Refining a nanobody against 3-hydroxybutyryl-CoA dehydratase

The target sequence, from a Negativicutes 3-hydroxybutyryl-CoA dehydratase: MKEISKGDVFILPAKNVTQAMINHYADAAEDHNPLHIDPEFAKTTRFGGTIAHGMLSVAFIQELMIRTFGRVWLENGVIEVSFMAPVRPGEVITTEAKVTKAVPAEGQGDKLQIRMQVVCLNGKKEKVIKGTTEVIVS

The starting binder, a 117-residue nanobody: QVQLQESGGGLVEAGGSLRLSCLGSGLSPGFIKMGWFRQAPGKEREFVASIKLSNGSTNYADSVKGRFTISRDNAKNTVYLQMSSLKPEDTAVYYCAGSAGGGIRVWGQGTQVTVSS

Backbone model:
Amino acid sequence: MKEISKGDVFILPAKNVTQAMINHYADAAEDHNPLHIDPEFAKTTRFGGTIAHGMLSVAFIQELMIRTFGRVWLENGVIEVSFMAPVRPGEVITTEAKVTKAVPAEGQGDKLQIRMQVVCLNGKKEKVIKGTTEVIVS
Amino acid sequence: QVQLQESGGGLVEAGGSLRLSCLGSGLSPGFIKMGWFRQAPGKEREFVASIKLSNGSTNYADSVKGRFTISRDNAKNTVYLQMSSLKPEDTAVYYCAGSAGGGIRVWGQGTQVTVSS
């Protein structure tokens, strides 16, 4: 594994969020709230149209963490997030993670505790989700 | 615009009551538990109460047992915190949180509760 230190940055390639992607996520997550999948319903809401599930953005963070840490992420990774703005069909979302802490894990010998600040940004560079991740690596 | 949105905070005299609400627009069936945390100035965020979505069972911090009640209205996708017998030490920003499997936790933006004496 490549050494990871405070200040390192990891980026997930941009995702084009389409209505088709949202609909596929709805099926996979078994979440068919009409706010996400029914344009006629959604246009009557304060959002004025369909929006992606908030957890779709979490899935982008999960993907970045899996690409960065592999199986170790699935074993002990933790994500804490706040949703900042809705994601609409047609938006391009980038996901970035910056290491804020890389220290010996307490009581775990040669393992490192890695903490990251994470964010998903839309095409206007606005945050749609922000938070932190933690993982313990060997 | 957020997926978890708190409301109901404000200023209240000691001994009074407040009801906080957490609207979970777009919440998926993936959440297993929802709850409330609070953070006073200069202190770490602490657990207040939680409710399991599968069966409605509740858990409370010792400091609030008997005074606070967490409940939910699935039809409105809303979780409530009824706070009674409020004390100045209950003053904090109250955060709604949802927990999903795989180590995922989602936070609201927080609502201020201030208890004057």

The site combines a target strand running from Val78 to Phe83, a helix carrying Met55, Val58 and Gln62, and loop residues such as Asp31. The binder's CDR3 lies along the strand, with Gly103, Arg105 and the framework's Trp107 making backbone hydrogen bonds to it. Binder Ile104 rests on target Met55 and binder Val106 on target Phe83, while CDR1 meets target Asp31.

All structures and outcomes here are computed predictions, with no assay behind them. Numbering is sequential along each chain, and every replacement is made in the binder's running best.

1. Problem: Would Leu27 to Phe make a stronger or a weaker candidate for binding? Solution: Neither; it is predicted to be about equivalent. In CDR1, Leu27 only grazes target Asp31, and the larger aromatic ring finds no lasting partner. Little is lost or gained, and the starting design remains the running best.

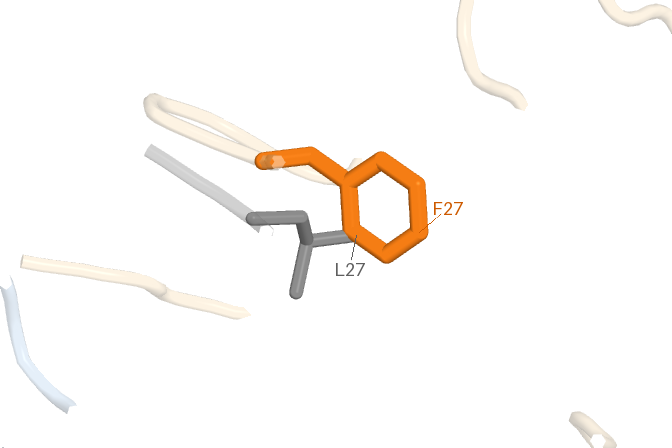
Leu27 to Phe, with the old side chain gray and the new one orange; target residues, blue in close-ups, are too distant to appear here. The close-ups each come from a single predicted structure, whose polar contacts are dashed; the discussion ignores those that don't recur across predictions.

2. Problem: Does Phe31 to Pro impair binding? Solution: Yes, predicted binding is impaired. The binder's Phe31 has no steady hold on the target, yet the variant cannot be placed reliably. Proline restricts the backbone and removes a large ring, either of which might disturb CDR1. Phe31 stays.

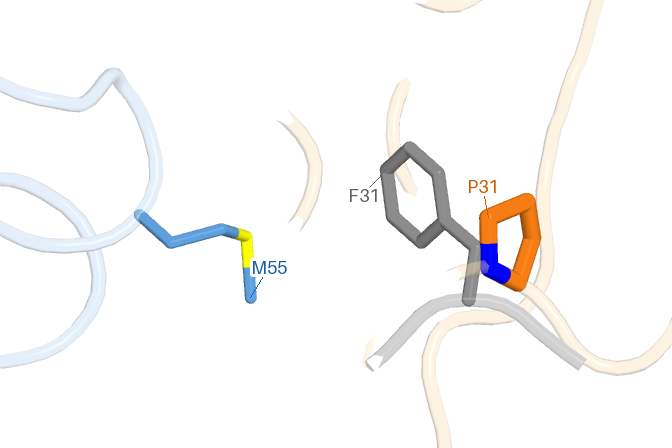
Phe31 to Pro, shown with target Met55.

3. Problem: Is complex formation favoured or disfavoured by Gly30 to Ser? Solution: Favoured, in the prediction. Gly30 makes no consistent contact, whereas serine just reaches target Met55. That light touch may help, as may a less flexible CDR1 backbone. Ser30 joins the running best.

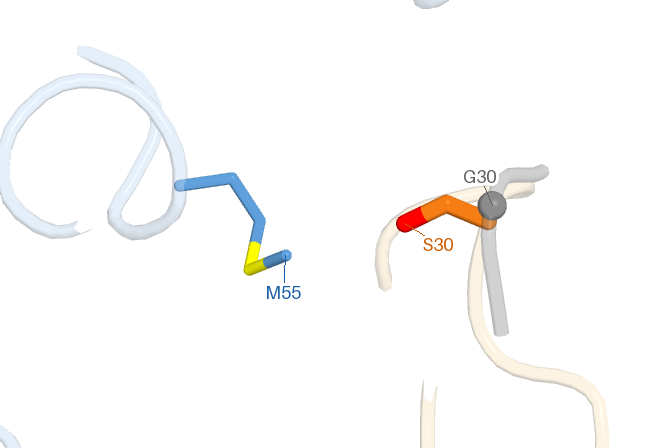
Gly30 to Ser, shown with target Met55.

4. Problem: Any binding penalty from Gly103 to Ile with Arg105 to Lys? Solution: Yes, a large predicted penalty. Both original CDR3 residues bond to the backbone of target Ile79, and Arg105 also to target Val81. The variant has no dependable binding arrangement. Lysine keeps the charge, while isoleucine adds branched bulk that could crowd the pairing, but their effects cannot be separated. Neither is kept.

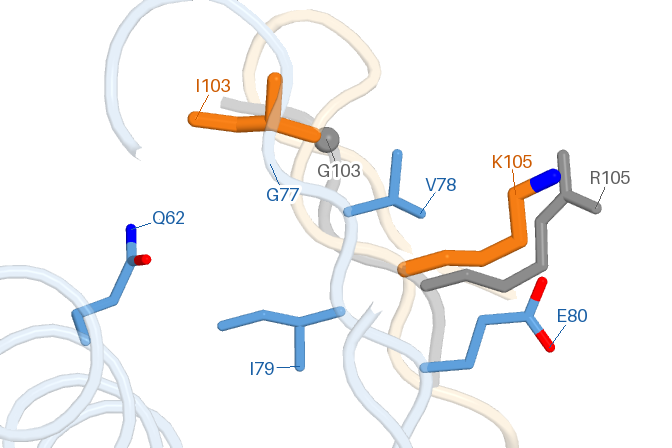
Gly103 to Ile and Arg105 to Lys, with target Gln62 and Gly77 through Glu80.

5. Problem: What does Ala100 to Ile do to affinity? Solution: It lowers the predicted affinity. Isoleucine presses against target Met55, which alanine only brushes, and binder Arg105 gains packing and a salt bridge with target Glu80. However, binder Val2 loses target Phe83 and binder Pro29 loses target Asp31. The extra CDR3 bulk may shift the binder, trading one patch for another. Ala100 stays.

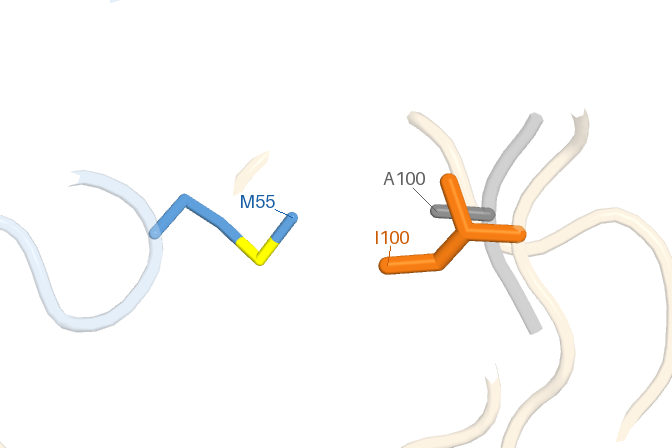
Ala100 to Ile, shown with target Met55.

6. Problem: Would Ala100 to Gly, Gly102 to Arg and Ile104 to Val make a stronger or a weaker candidate? Solution: Weaker, the prediction suggests. Arg102 gains a hydrogen bond to the backbone of target Glu75, but Gly100 gives up a light touch on target Met55. Where Ile104 sits firmly on target Met55 and Val58, valine only skims the surface, and binder Gln1 leaves target Phe47. Looser hydrophobic packing may outweigh the new bond. The set is dropped.

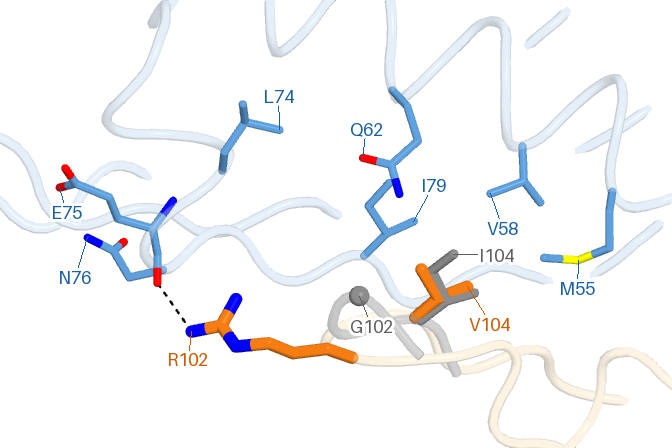
Gly102 to Arg and Ile104 to Val, with target residues including Met55, Val58, Glu75 and Ile79.

7. Problem: Do Ile32 to Tyr, Gly103 to Ser and Ile104 to Val impair binding? Solution: No, they improve modelled binding. Ser103 keeps the backbone bond to target Ile79 and leans on target Val78. Val104 now nestles against target Met55, Val58 and Ile79, a nonpolar patch suited to its side chain. Binder Trp107 gains a backbone hydrogen bond to target Ser82, although binder Gln1 and Pro29 lose target Phe47 and Asp31, respectively. Neither residue at CDR1 position 32 holds a contact. A closer fit along the strand may explain the gain, and all three are carried forward.

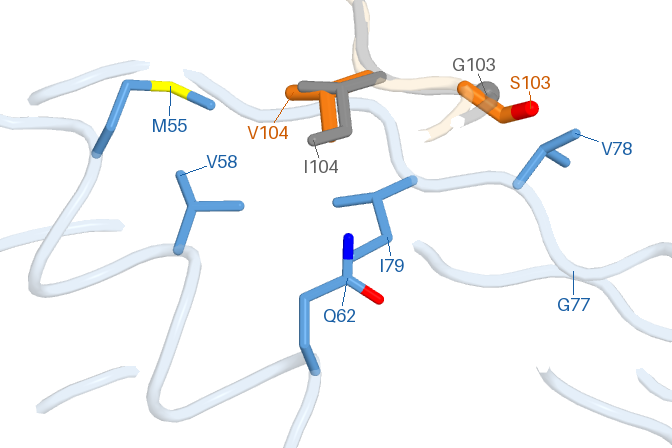
Gly103 to Ser and Ile104 to Val, with target residues including Met55, Val58, Val78 and Ile79.

8. Problem: Is complex formation favoured or disfavoured by Met34 to Val with Gly101 to Arg? Solution: Favoured, as computed. Neither position 34 in CDR1 nor 101 in CDR3 engages the target steadily, before or after, but binder Pro29 regains target Asp31. An indirect effect on loop shape is plausible, though the contacts do not show which replacement matters. Both enter the running best.

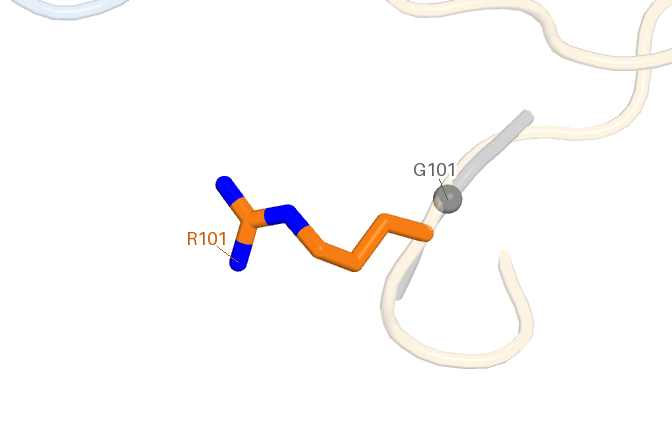
Gly101 to Arg, with no target residue near enough to draw.

9. Problem: Any binding penalty from Ala100 to Leu with Ser103 to Ile? Solution: Yes, a heavy one is predicted. Ala100 lightly touches target Met55, and Ser103 lies against target Val78 in the paired strand. With both enlarged, no convincing complex emerges. Crowding could be responsible, even with hydrophobic partners nearby. Both are discarded.

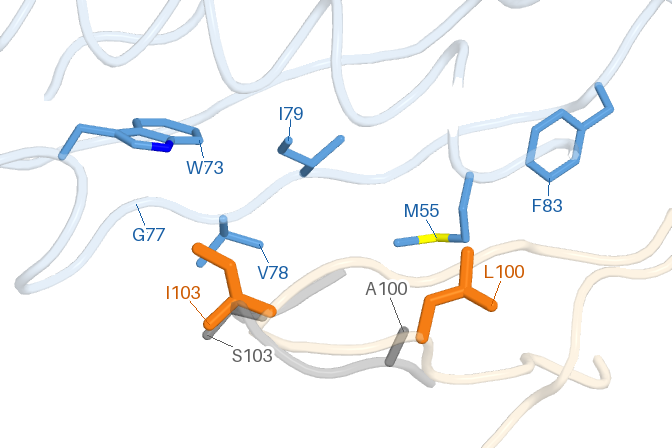
Ala100 to Leu and Ser103 to Ile, with target residues including Met55, Val78 and Ile79.

10. Problem: What does Arg105 to Phe do to affinity? Solution: It lowers the expected affinity. The backbone bonds to target Ile79 and Val81 survive, and the ring settles against target Glu80. That acidic neighbour probably suits a flexible, positive arginine better than a nonpolar ring. Arg105 stays.

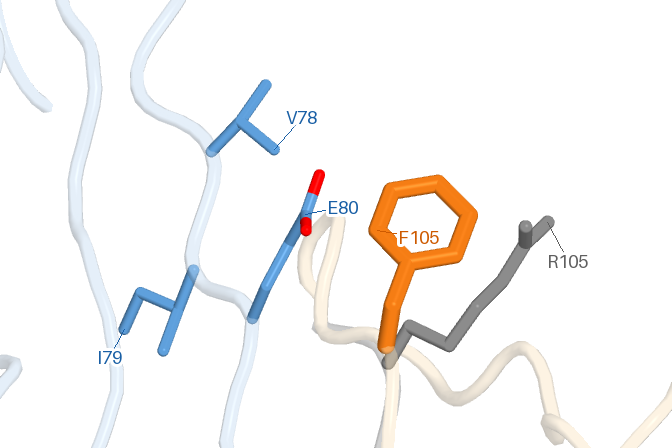
Arg105 to Phe, shown with target Val78, Ile79 and Glu80.

11. Problem: Would Pro29 to Lys, Arg105 to Trp and Val106 to Phe make a stronger or a weaker candidate? Solution: Far weaker, by prediction. In the running best, Pro29 meets target Asp31, Arg105 pairs with the strand and Val106 rests on target Phe83. The variant's placement is uncertain. Adjacent large rings may not fit along the strand, and losing proline may loosen CDR1, but no single cause is isolated. None is kept.

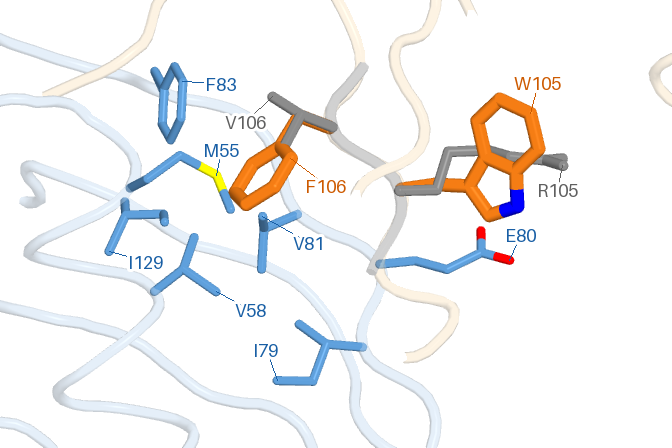
Arg105 to Trp and Val106 to Phe, overlaid on the earlier design's pose, with target residues including Ile79, Glu80, Val81 and Phe83.

12. Problem: Does Phe31 to Asn impair binding? Solution: Yes, predicted binding is severely impaired. Phe31 now grazes target Met55, and the small polar replacement leaves no trustworthy pose. So faint a contact hardly explains the loss. Together with the proline result, it suggests that the ring supports the binder's own loop structure. Phe31 is retained.

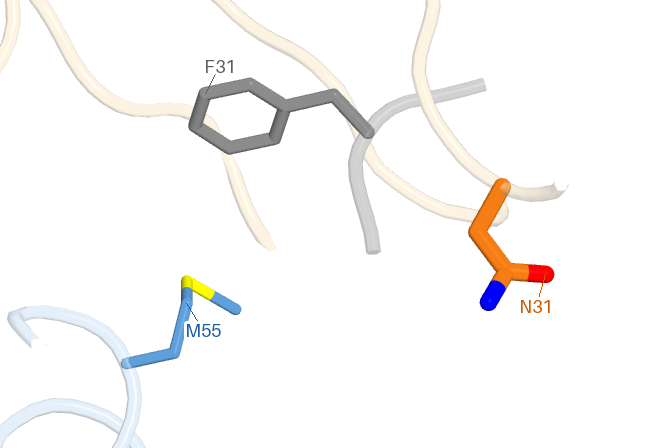
Phe31 to Asn, overlaid on the earlier design's pose, with target Met55.

13. Problem: Is complex formation favoured or disfavoured by Ser28 to Pro? Solution: Neither; modelled formation is essentially unaffected. Serine brushes target Asp31 and Met55, while proline's nonpolar ring sits more fully on the methionine alone. This CDR1 trade appears even, so the running best keeps Ser28.

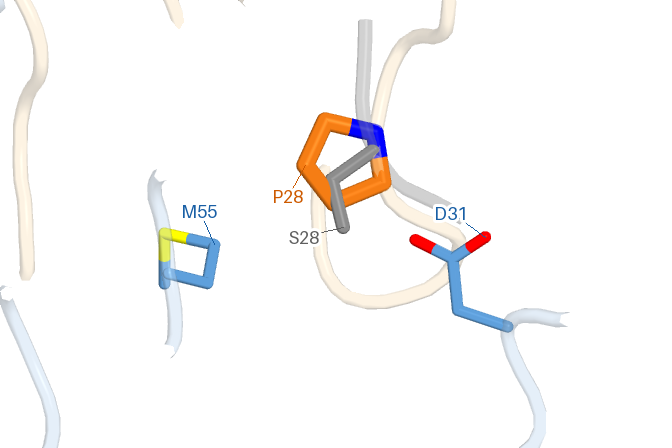
Ser28 to Pro, shown with target Asp31 and Met55.

14. Problem: Any binding penalty from Ser103 to Gly? Solution: None to speak of is predicted, and no bonus either. Glycine loses the contact with target Val78 but preserves the backbone bond to target Ile79. The pairing seems to matter more than the serine side chain, which may have contributed little in step 7. Ser103 remains.

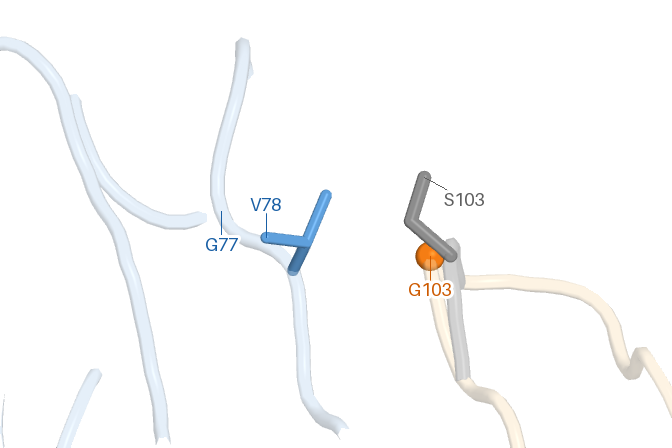
Ser103 to Gly, shown with target Gly77 and Val78.

15. Problem: What do Ser28 to His and Ser103 to Asp do to affinity? Solution: They lower the computed affinity. His28 lies against target Met55, replacing serine's faint contacts, and Asp103 preserves the contacts with target Val78 and Ile79. Nothing there clearly explains the decline. A negative charge beside a nonpolar valine could be costly, but histidine may share the blame. Neither is adopted.

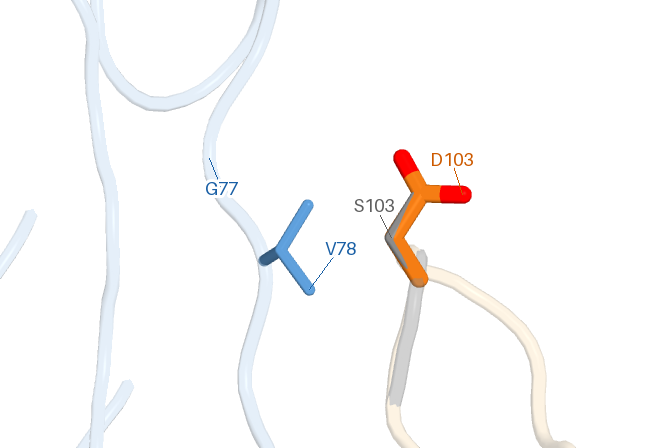
Ser103 to Asp, shown with target Gly77 and Val78.

16. Problem: Would Val104 to Ala with Arg105 to Phe make a stronger or a weaker candidate? Solution: Much weaker, the prediction indicates. Val104 covers target Val58 and Ile79 beside the backbone bonds of Arg105, and the variant finds no reliable seat. Phe105 alone costs less in step 10, so shrinking the valine probably adds damage by leaving the hydrophobic patch underfilled. The running best is unchanged.

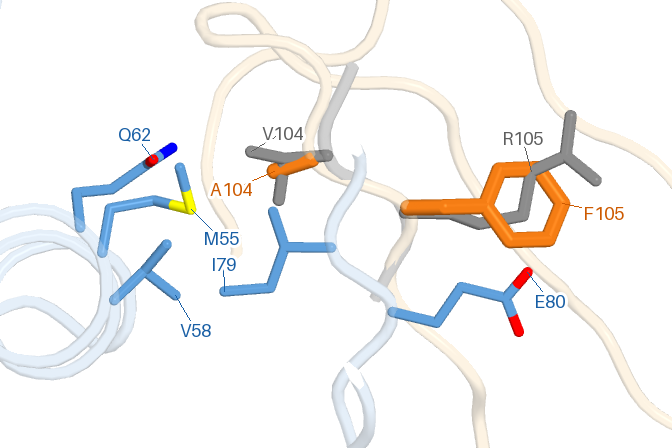
Val104 to Ala and Arg105 to Phe, with target Met55, Val58, Gln62, Ile79 and Glu80.

17. Problem: Does Ser103 to Val impair binding? Solution: Yes, modelled binding is greatly impaired. Valine still touches target Val78 and bonds to the backbone of target Ile79, so the contacts do not account for it. With glycine tolerated and both Ile103 combinations faring badly, branched bulk may strain the fit here. Ser103 stays.

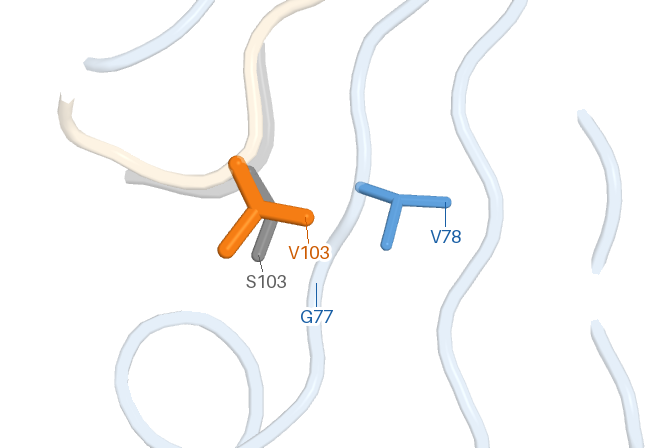
Ser103 to Val, shown with target Gly77 and Val78.

The overall best is the design from step 8: QVQLQESGGGLVEAGGSLRLSCLGSGLSPSFYKVGWFRQAPGKEREFVASIKLSNGSTNYADSVKGRFTISRDNAKNTVYLQMSSLKPEDTAVYYCAGSARGSVRVWGQGTQVTVSS

It carries Gly30 to Ser, Ile32 to Tyr, Met34 to Val, Gly101 to Arg, Gly103 to Ser and Ile104 to Val. It is predicted to be a far better candidate than the start, with moderate confidence in the modelled interface.

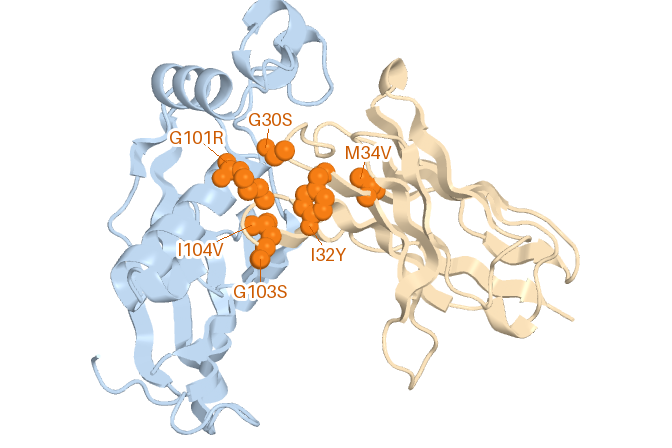
The final complex, with the target pale blue, the binder pale orange and side chains that differ from the start as orange spheres.

What does this target want? The predictions favour backbone pairing between binder positions 103, 105 and 107 and target Ile79 and Val81. Along that stretch they prefer glycine or serine at 103, valine's hydrophobic bulk at 104 against target Val58 and Ile79, and arginine at 105 near target Glu80. Binder Val106 and Gln3 cover target Phe83, while binder Trp107 also bonds to target Glu80 and Ser82.

In CDR1, the favoured design puts Pro29 on target Asp31 and Ser30 on target Met55, and keeps its own aromatic Phe31. The predictions argue against branched side chains at 103, extra bulk at 100, an aromatic ring at 105, proline or asparagine at 31 and, probably, a side chain as small as alanine at 104.